Substitutions in an antibody Fv designed against the phage Mu recombinase HTH domain

The starting design is an antibody Fv modelled against the Mu-type helix-turn-helix (HTH) domain of DDE-recombinase A from Escherichia phage Mu.

Target sequence: MELWVSPKECANLPGLPKTSAGVIYVAKKQGWQNRTRAGVKGGKAIEYNANSLPVEAKAALLLRQGEIE

Starting Fv: VH: EVQLLESGGGLVQPGGSLRLSCAASGFTFSKYDMSWVRQAPGKGLEWVSSIDDKGTMIYYADSVKGRFTISRDNSKNTLYLQMNSLRAEDTAVYYCARLERDYLGYPSTEPVWGQGTTVTVSS VL: QAVLTQPASLSASPGASASLTCTLRSGIDVDDEEIYWYQQKPGSPPQYLLRYLSDSDKQQGSGVPSRFSGSKDASANAGILLISGLQSEDEADYYCMIFDVIIGVFGGGTKLTVL

Folding the sequences together gives this model.
């Protein structure tokens, strides 16, 4: 099962930028696997496969998922 | 001291070409994204083009796509803008800029602008 | 629709405060943007003043007086440059900018007159 996250959900994860624009920059630079979906505010929303994130950021994201459960 | 020094501006006829250069010093040029920003007489700042540190991410304003080519030579600490098919509306002061943001891992750096070089496109 | 909208002009008296706004278009949330501010005097290149993401994540440019500060008005979806204790040398054009990847997106600029 694949977890897909928005740039905003990635912002401030360890080693990642603090803004959505910064995350999008890093994602392009590092070649993260991405997809687009219809967005809430008049456009397409980009999402990233959590497996593409740097190790520290992915670990923090998965830990947050476990806390929900 | 961080410095950016543009050159290559001048008077050129419509349809002509110019190549702008920007000599960078006082920082590790090869680690920074760089930009060209222009300003027509009496007008505001207009972003023209940006290139990342490795020259693999390159963006252009719609108004210059297909006519302008940004490039860099990291061994010479120099940024370039090749301008072809020039039009009267390209008349402006062209600034070389390091518009750095925090996600590049250089939190002590701040944006730096050159003095500008003037391009006049006129018959 | 301009990405960033600034009023074309603003006037204020010496010693007073000026509040310069930079409004982001619908679809861009000011709370998710780092706002950069530049000052430009006639015949000179732009000069960096400051950047503001939040009170805990901001930067004053080298040599920029503390009377220049940044903030945000979330209800207006706007970045704000506050200049307190206005001096005659503060008369200049002021530009806001945000990044779109590595693209610097500029507002149209505000001419501040100190009279």

Binder residues are marked HC (heavy chain) or LC (light chain), and numbering runs sequentially along each chain. Structures and outcomes are all computed rather than measured, with each effect judged by comparing predicted interfaces.

The Fv sits across a target helix and the loop leading into it. On the helix, target Y25 hydrogen bonds to HC D33 and is surrounded by HC M57, HC L104, LC V101 and LC I102, while target K29 forms salt bridges with HC D52 and D53. Near the start of the helix, LC D32 hydrogen bonds to target S20, and HC R101 to the backbone of target A21. Along the loop, HC Y103 rests on target P17, LC L53 lies against target K18 and T19, and LC D57 pairs with the charge of that lysine. Each mutant is built on and compared with the best design so far, called the parent sequence.

1. HC R101L with HC L104K scores below the parent sequence. The new leucine lies against target A21, G22 and Y25 but cannot make the arginine's hydrogen bond. The lysine leaves target Y25 and only grazes the loop at G15 to P17. Hydrogen bonding to target Y25 passes from HC D33 to HC D52 and Y103, and LC D32 loses part of its contact with target S20. Trading a hydrophobic side chain for a charged one at HC 104 may be the cost, though the pair does not isolate it.

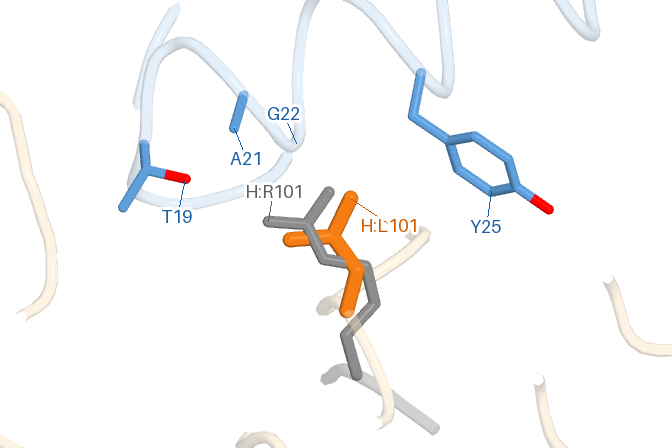
HC R101L beside target T19, A21, G22 and Y25, with the old side chain gray, the new one orange and target residues blue. Here and below, any dashes link polar atoms that lie close in one sampled model; the text goes by what most predictions agree on, which may be fewer bonds.

2. HC D53E with HC Y103T ranks about level with the parent sequence and is not kept. Glutamate preserves the salt bridge to target K29, although HC D52 loses its own. HC 103 leaves target P17 and hydrogen bonds through its backbone to target K29, while HC Y106 reaches the backbone of target G15 and L16. The new polar contacts may offset the losses, which include light chain packing around target K18.

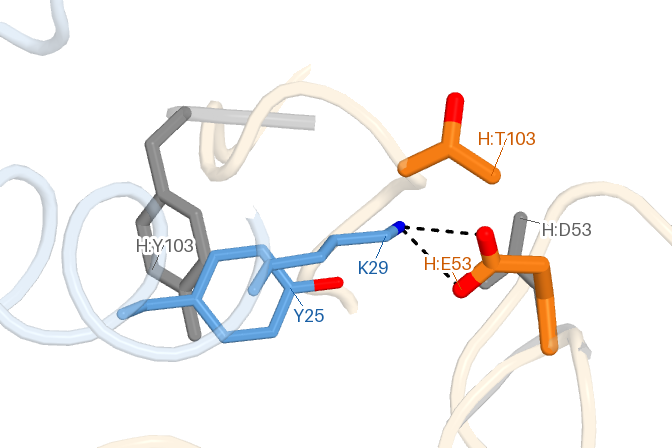
HC Y103T and D53E with target Y25 and K29, the old binder overlaid on the new pose.

3. Combining HC R101L, HC L104Y and LC F99R gives a mutant that ranks lower. HC L101 has no lasting contact, HC Y104 moves from target Y25 to G15, L16, P17 and V26, and LC R99 settles against target Y25, where the phenylalanine only brushed A21. Bringing a positive charge toward a lysine-rich helix could be unfavorable, but no single substitution can be blamed.

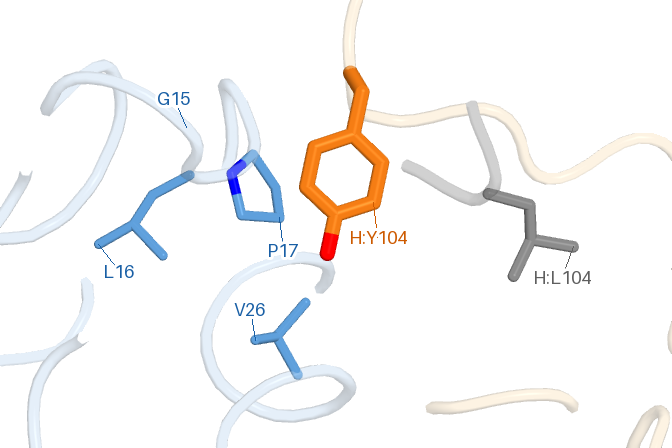
HC L104Y with target G15, L16, P17 and V26, the old binder overlaid on the new pose.

4. HC G55S alone leaves the ranking essentially unchanged, so the parent sequence stays. Neither glycine nor serine at this CDR-H2 position engages the target. HC Y103 picks up target V26 and HC L104 picks up target G15 and L16, without evident benefit.

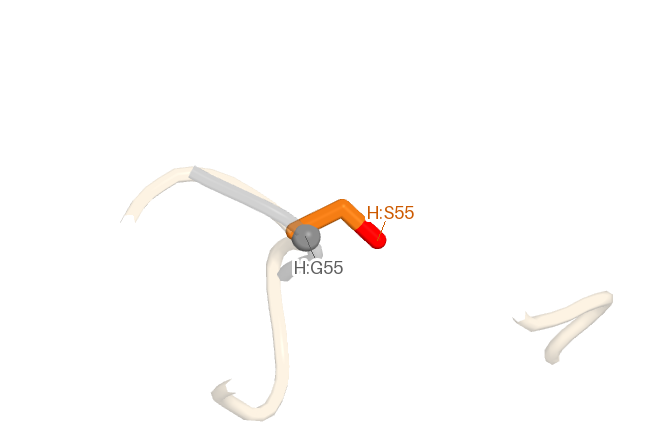
HC G55S, with no target residue near enough to draw.

5. HC R101L by itself scores about the same as the parent sequence and is not carried forward. The hydrogen bond to the target A21 backbone disappears and the leucine finds no regular partner, while HC Y103 gains a hydrogen bond to target Y25. The arginine therefore looks dispensable, which suggests that the drops in mutants 1 and 3 come from the accompanying substitutions or from the combinations.

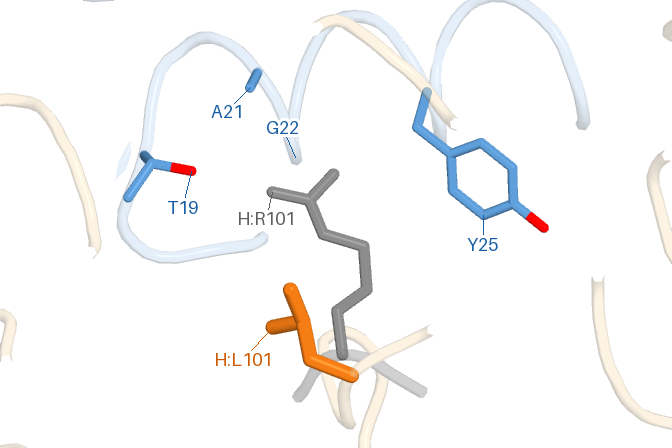
HC R101L with target T19, A21, G22 and Y25.

6. LC E34Y scores above the parent sequence and takes its place. The glutamate in CDR-L1 hardly reaches target T19, whereas the tyrosine rests against it, and HC Y106 also gains contact with target P17. An aromatic ring offers a threonine methyl group a broad nonpolar face, which probably suits this spot better than a carboxylate that prefers water.

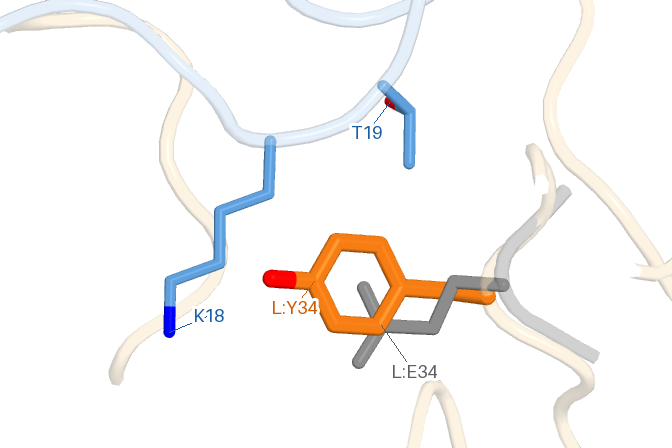
LC E34Y next to target K18 and T19.

7. HC G105F with LC I102V ranks far lower than the parent sequence. The glycine lies at the edge of target Y25 and V26, but the phenylalanine makes no consistent contact. The valine still meets target Y25 and adds K28. HC D102 gains contacts along the target loop, while HC D33 loses its packing against target Y25, HC Y106 leaves target P17, and LC D32 loses its bond to the target S20 backbone. A bulky residue may be reshaping CDR-H3, though the valine's share is unknown.

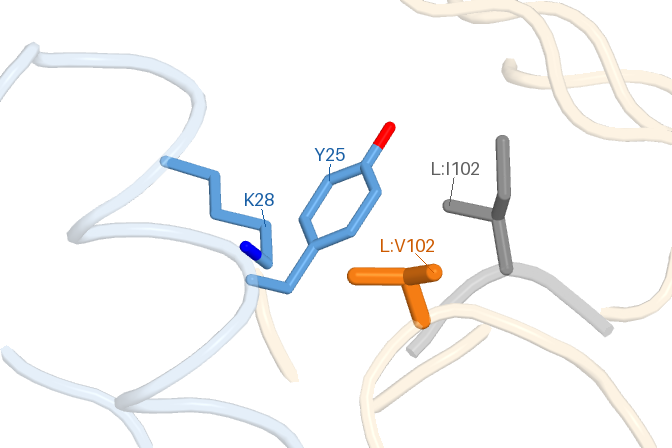
LC I102V with target Y25 and K28.

8. Pairing HC G105L with LC V101K also scores far below the parent sequence. The leucine finds no stable place on the target, and the lysine exchanges the valine's contacts with target Y25 and K28 for one with I24. Again HC D33 loses its packing against target Y25. Both substitutions are plausible causes, since one adds bulk to CDR-H3 and the other replaces a hydrophobic neighbor of target K28 with a like charge.

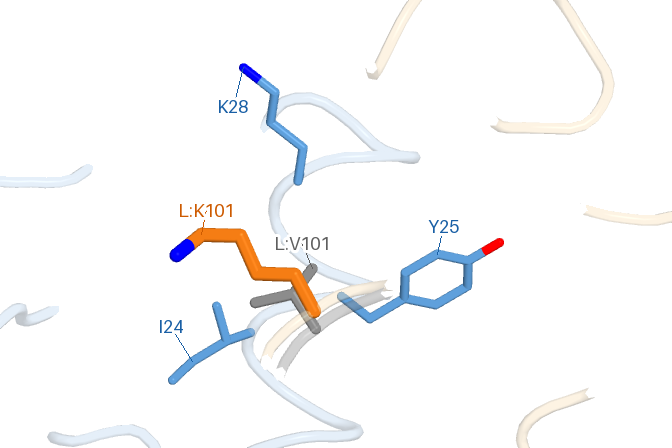
LC V101K with target I24, Y25 and K28.

9. With LC Y34D, the design ranks lower. The short aspartate only skims target T19, much as the original glutamate does, and HC Y106 comes off target P17. Gains elsewhere, including a salt bridge from HC D33 to target K29, do not compensate. Both acids now trail tyrosine at this position, supporting the idea that covering target T19 matters.

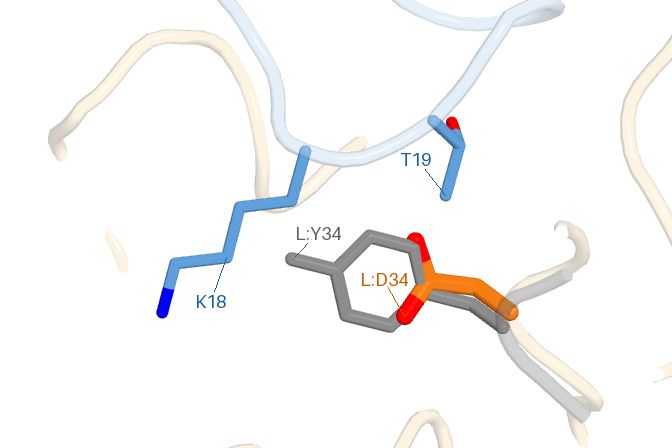
LC Y34D next to target K18 and T19.

10. HC L99T with HC R101I scores on a par with the parent sequence, which is retained. HC 99 stays out of contact either way. In the current parent HC R101 leans on target Y25, and isoleucine does the same, so this contact seems not to need a charge. HC Y59 gains a hydrogen bond to target K28, and HC Y103 replaces HC Y106 on target P17.

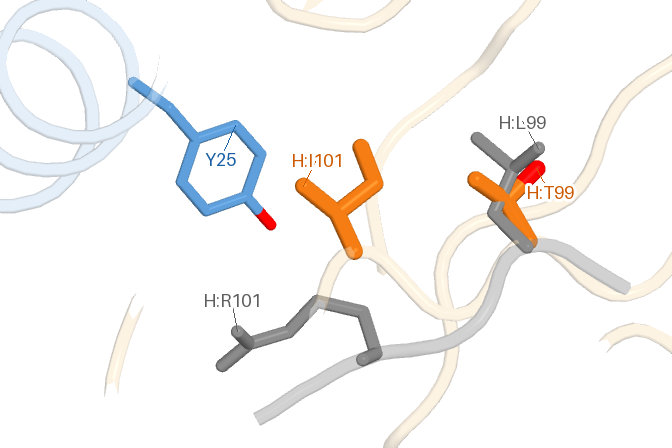
HC R101I and L99T with target Y25, the old binder overlaid on the new pose.

11. HC Y59Q with LC D57E makes no real difference to the ranking and is not kept. Glutamine gives up only a marginal contact with target K28. The longer glutamate still lies along target K18 but no longer forms the salt bridge. Either that bridge contributes little, or gains such as a hydrogen bond from HC R101 to target Y25 mask its loss.

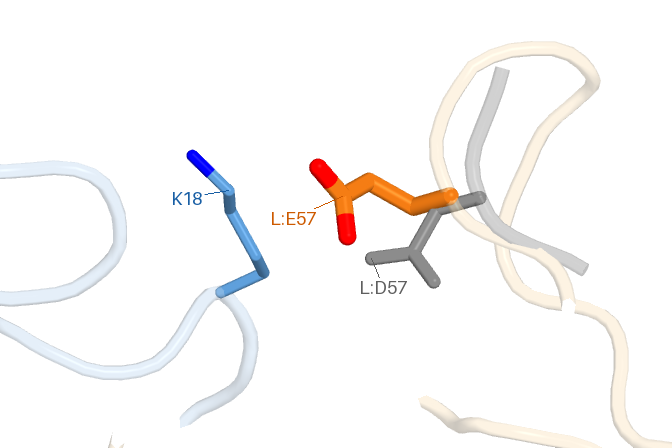
LC D57E beside target K18.

12. HC R101P scores below the parent sequence. Proline loses the arginine's contact with target Y25, and packing is also lost between HC D33 and that tyrosine, HC M57 and target K28, and HC Y106 and target P17. Since leucine is tolerated here without a lasting contact, the likelier problem is proline's constrained backbone, which may distort CDR-H3.

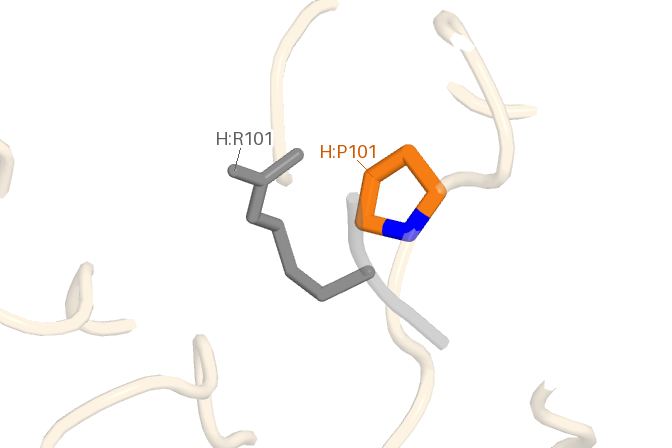
HC R101P, the old binder overlaid on the new pose, with no target residue near enough to draw.

13. Together, HC G55S, HC G105P and LC E33K rank slightly higher, and all three enter the parent sequence. Neither serine nor proline holds a contact, and the lysine only brushes target T19 and A21, little more than the glutamate does. Elsewhere HC D102 gains a hydrogen bond to target T19 and HC Y103 meets target Y25, while HC Y106 leaves target P17 and LC L53 leaves target T19. The small benefit may come indirectly through loop shape, but cannot be assigned to one substitution. HC 105 evidently need not be glycine.

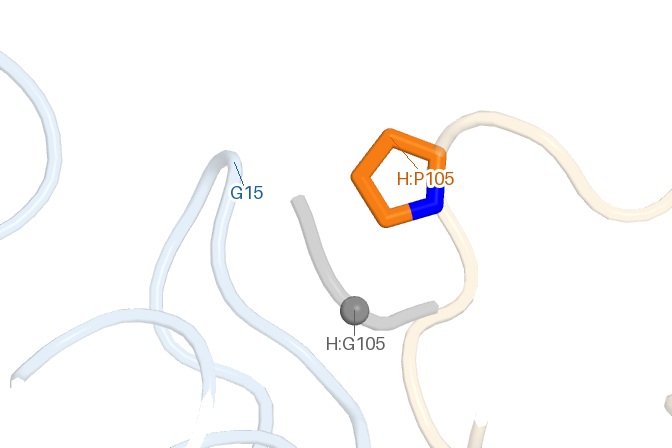
HC G105P with target G15, the old binder overlaid on the new pose.

14. HC E100D with LC F99D scores slightly above the parent sequence, and both are carried forward. HC 100 remains off the target, and LC 99 remains at the fringe of target A21, so their own contacts do not explain the gain. It may reflect a closer fit nearby, as HC Y103 adds target G22 and LC V101 adds target A21.

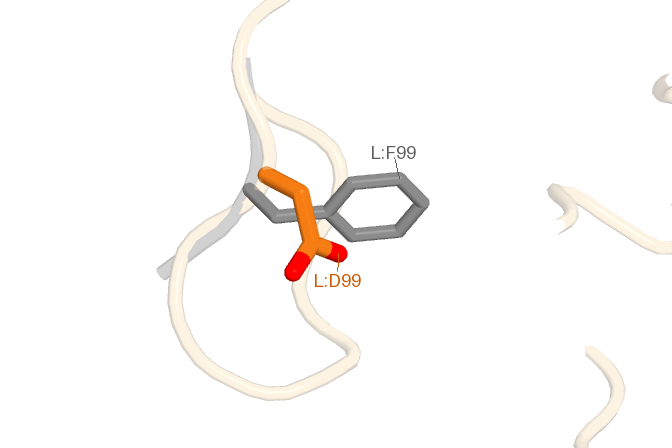
LC F99D, with no target residue near enough to draw.

15. The mutant carrying HC D53Q, M57Y and Y59K ranks slightly lower. Glutamine swaps the salt bridge to target K29 for hydrogen bonds to Y25 and K29. HC Y57 keeps the methionine's contacts with target Y25 and K28 but not K29, and HC K59 loses the faint contact with target K28. HC D33 and LC I102 also lose packing against target Y25, although LC S26 gains a hydrogen bond to target K41. Poorer charge pairing and a looser fit around the helix could each contribute.

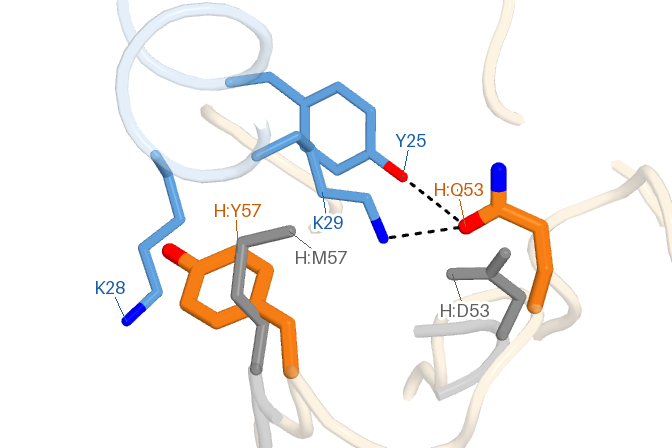
HC M57Y and D53Q with target Y25, K28 and K29.

16. HC R101F scores about even with the parent sequence and is not adopted. Here the arginine both hydrogen bonds to target Y25 and lies against it, while phenylalanine does neither. New contacts from HC Y59 to target K28, HC Y103 to target A21 and LC L53 to target T19 may make up the difference. As in mutant 5, a side chain that looks well connected proves replaceable.

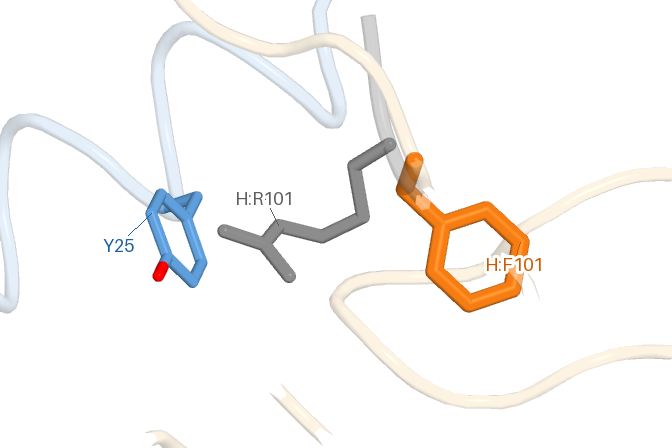
HC R101F with target Y25.

The best design overall is mutant 14, which ranks far higher than the start and has a confidently predicted interface. It carries HC G55S, E100D and G105P, plus LC E33K, E34Y and F99D.

Final Fv: VH: EVQLLESGGGLVQPGGSLRLSCAASGFTFSKYDMSWVRQAPGKGLEWVSSIDDKSTMIYYADSVKGRFTISRDNSKNTLYLQMNSLRAEDTAVYYCARLDRDYLPYPSTEPVWGQGTTVTVSS VL: QAVLTQPASLSASPGASASLTCTLRSGIDVDDKYIYWYQQKPGSPPQYLLRYLSDSDKQQGSGVPSRFSGSKDASANAGILLISGLQSEDEADYYCMIDDVIIGVFGGGTKLTVL

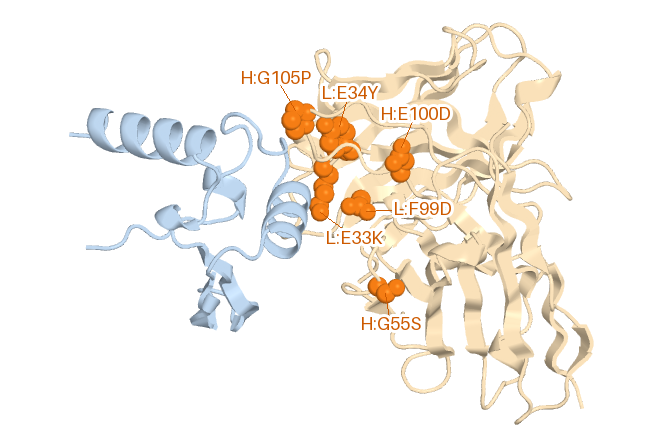
The whole final complex, with the target pale blue, the binder pale orange and side chains that differ from the start as orange spheres.

For this target, the predictions favor a binder that encloses Y25 and also covers the preceding loop. Around that tyrosine they favor hydrophobic or aromatic side chains, as at HC M57, HC Y103, LC V101 and LC I102, with HC D33 as a close hydrogen bonding partner. Acids at HC 52 and 53 meet target K29, and one at LC 57 meets target K18, although some mutants lose a salt bridge and hold their rank. LC D32 supplies hydrogen bonds to target S20, and leucines at HC 104 and LC 53 cover target P17 and K18 respectively. The clearest single preference is for tyrosine over an acid at LC 34, against target T19.

HC 101 accepts arginine or several hydrophobic residues, but the predictions disfavor proline there. On the less certain evidence of combined substitutions, they also argue against phenylalanine or leucine at HC 105, lysine or tyrosine at HC 104, and positive charge at LC 99 or 101 near the lysine-rich helix.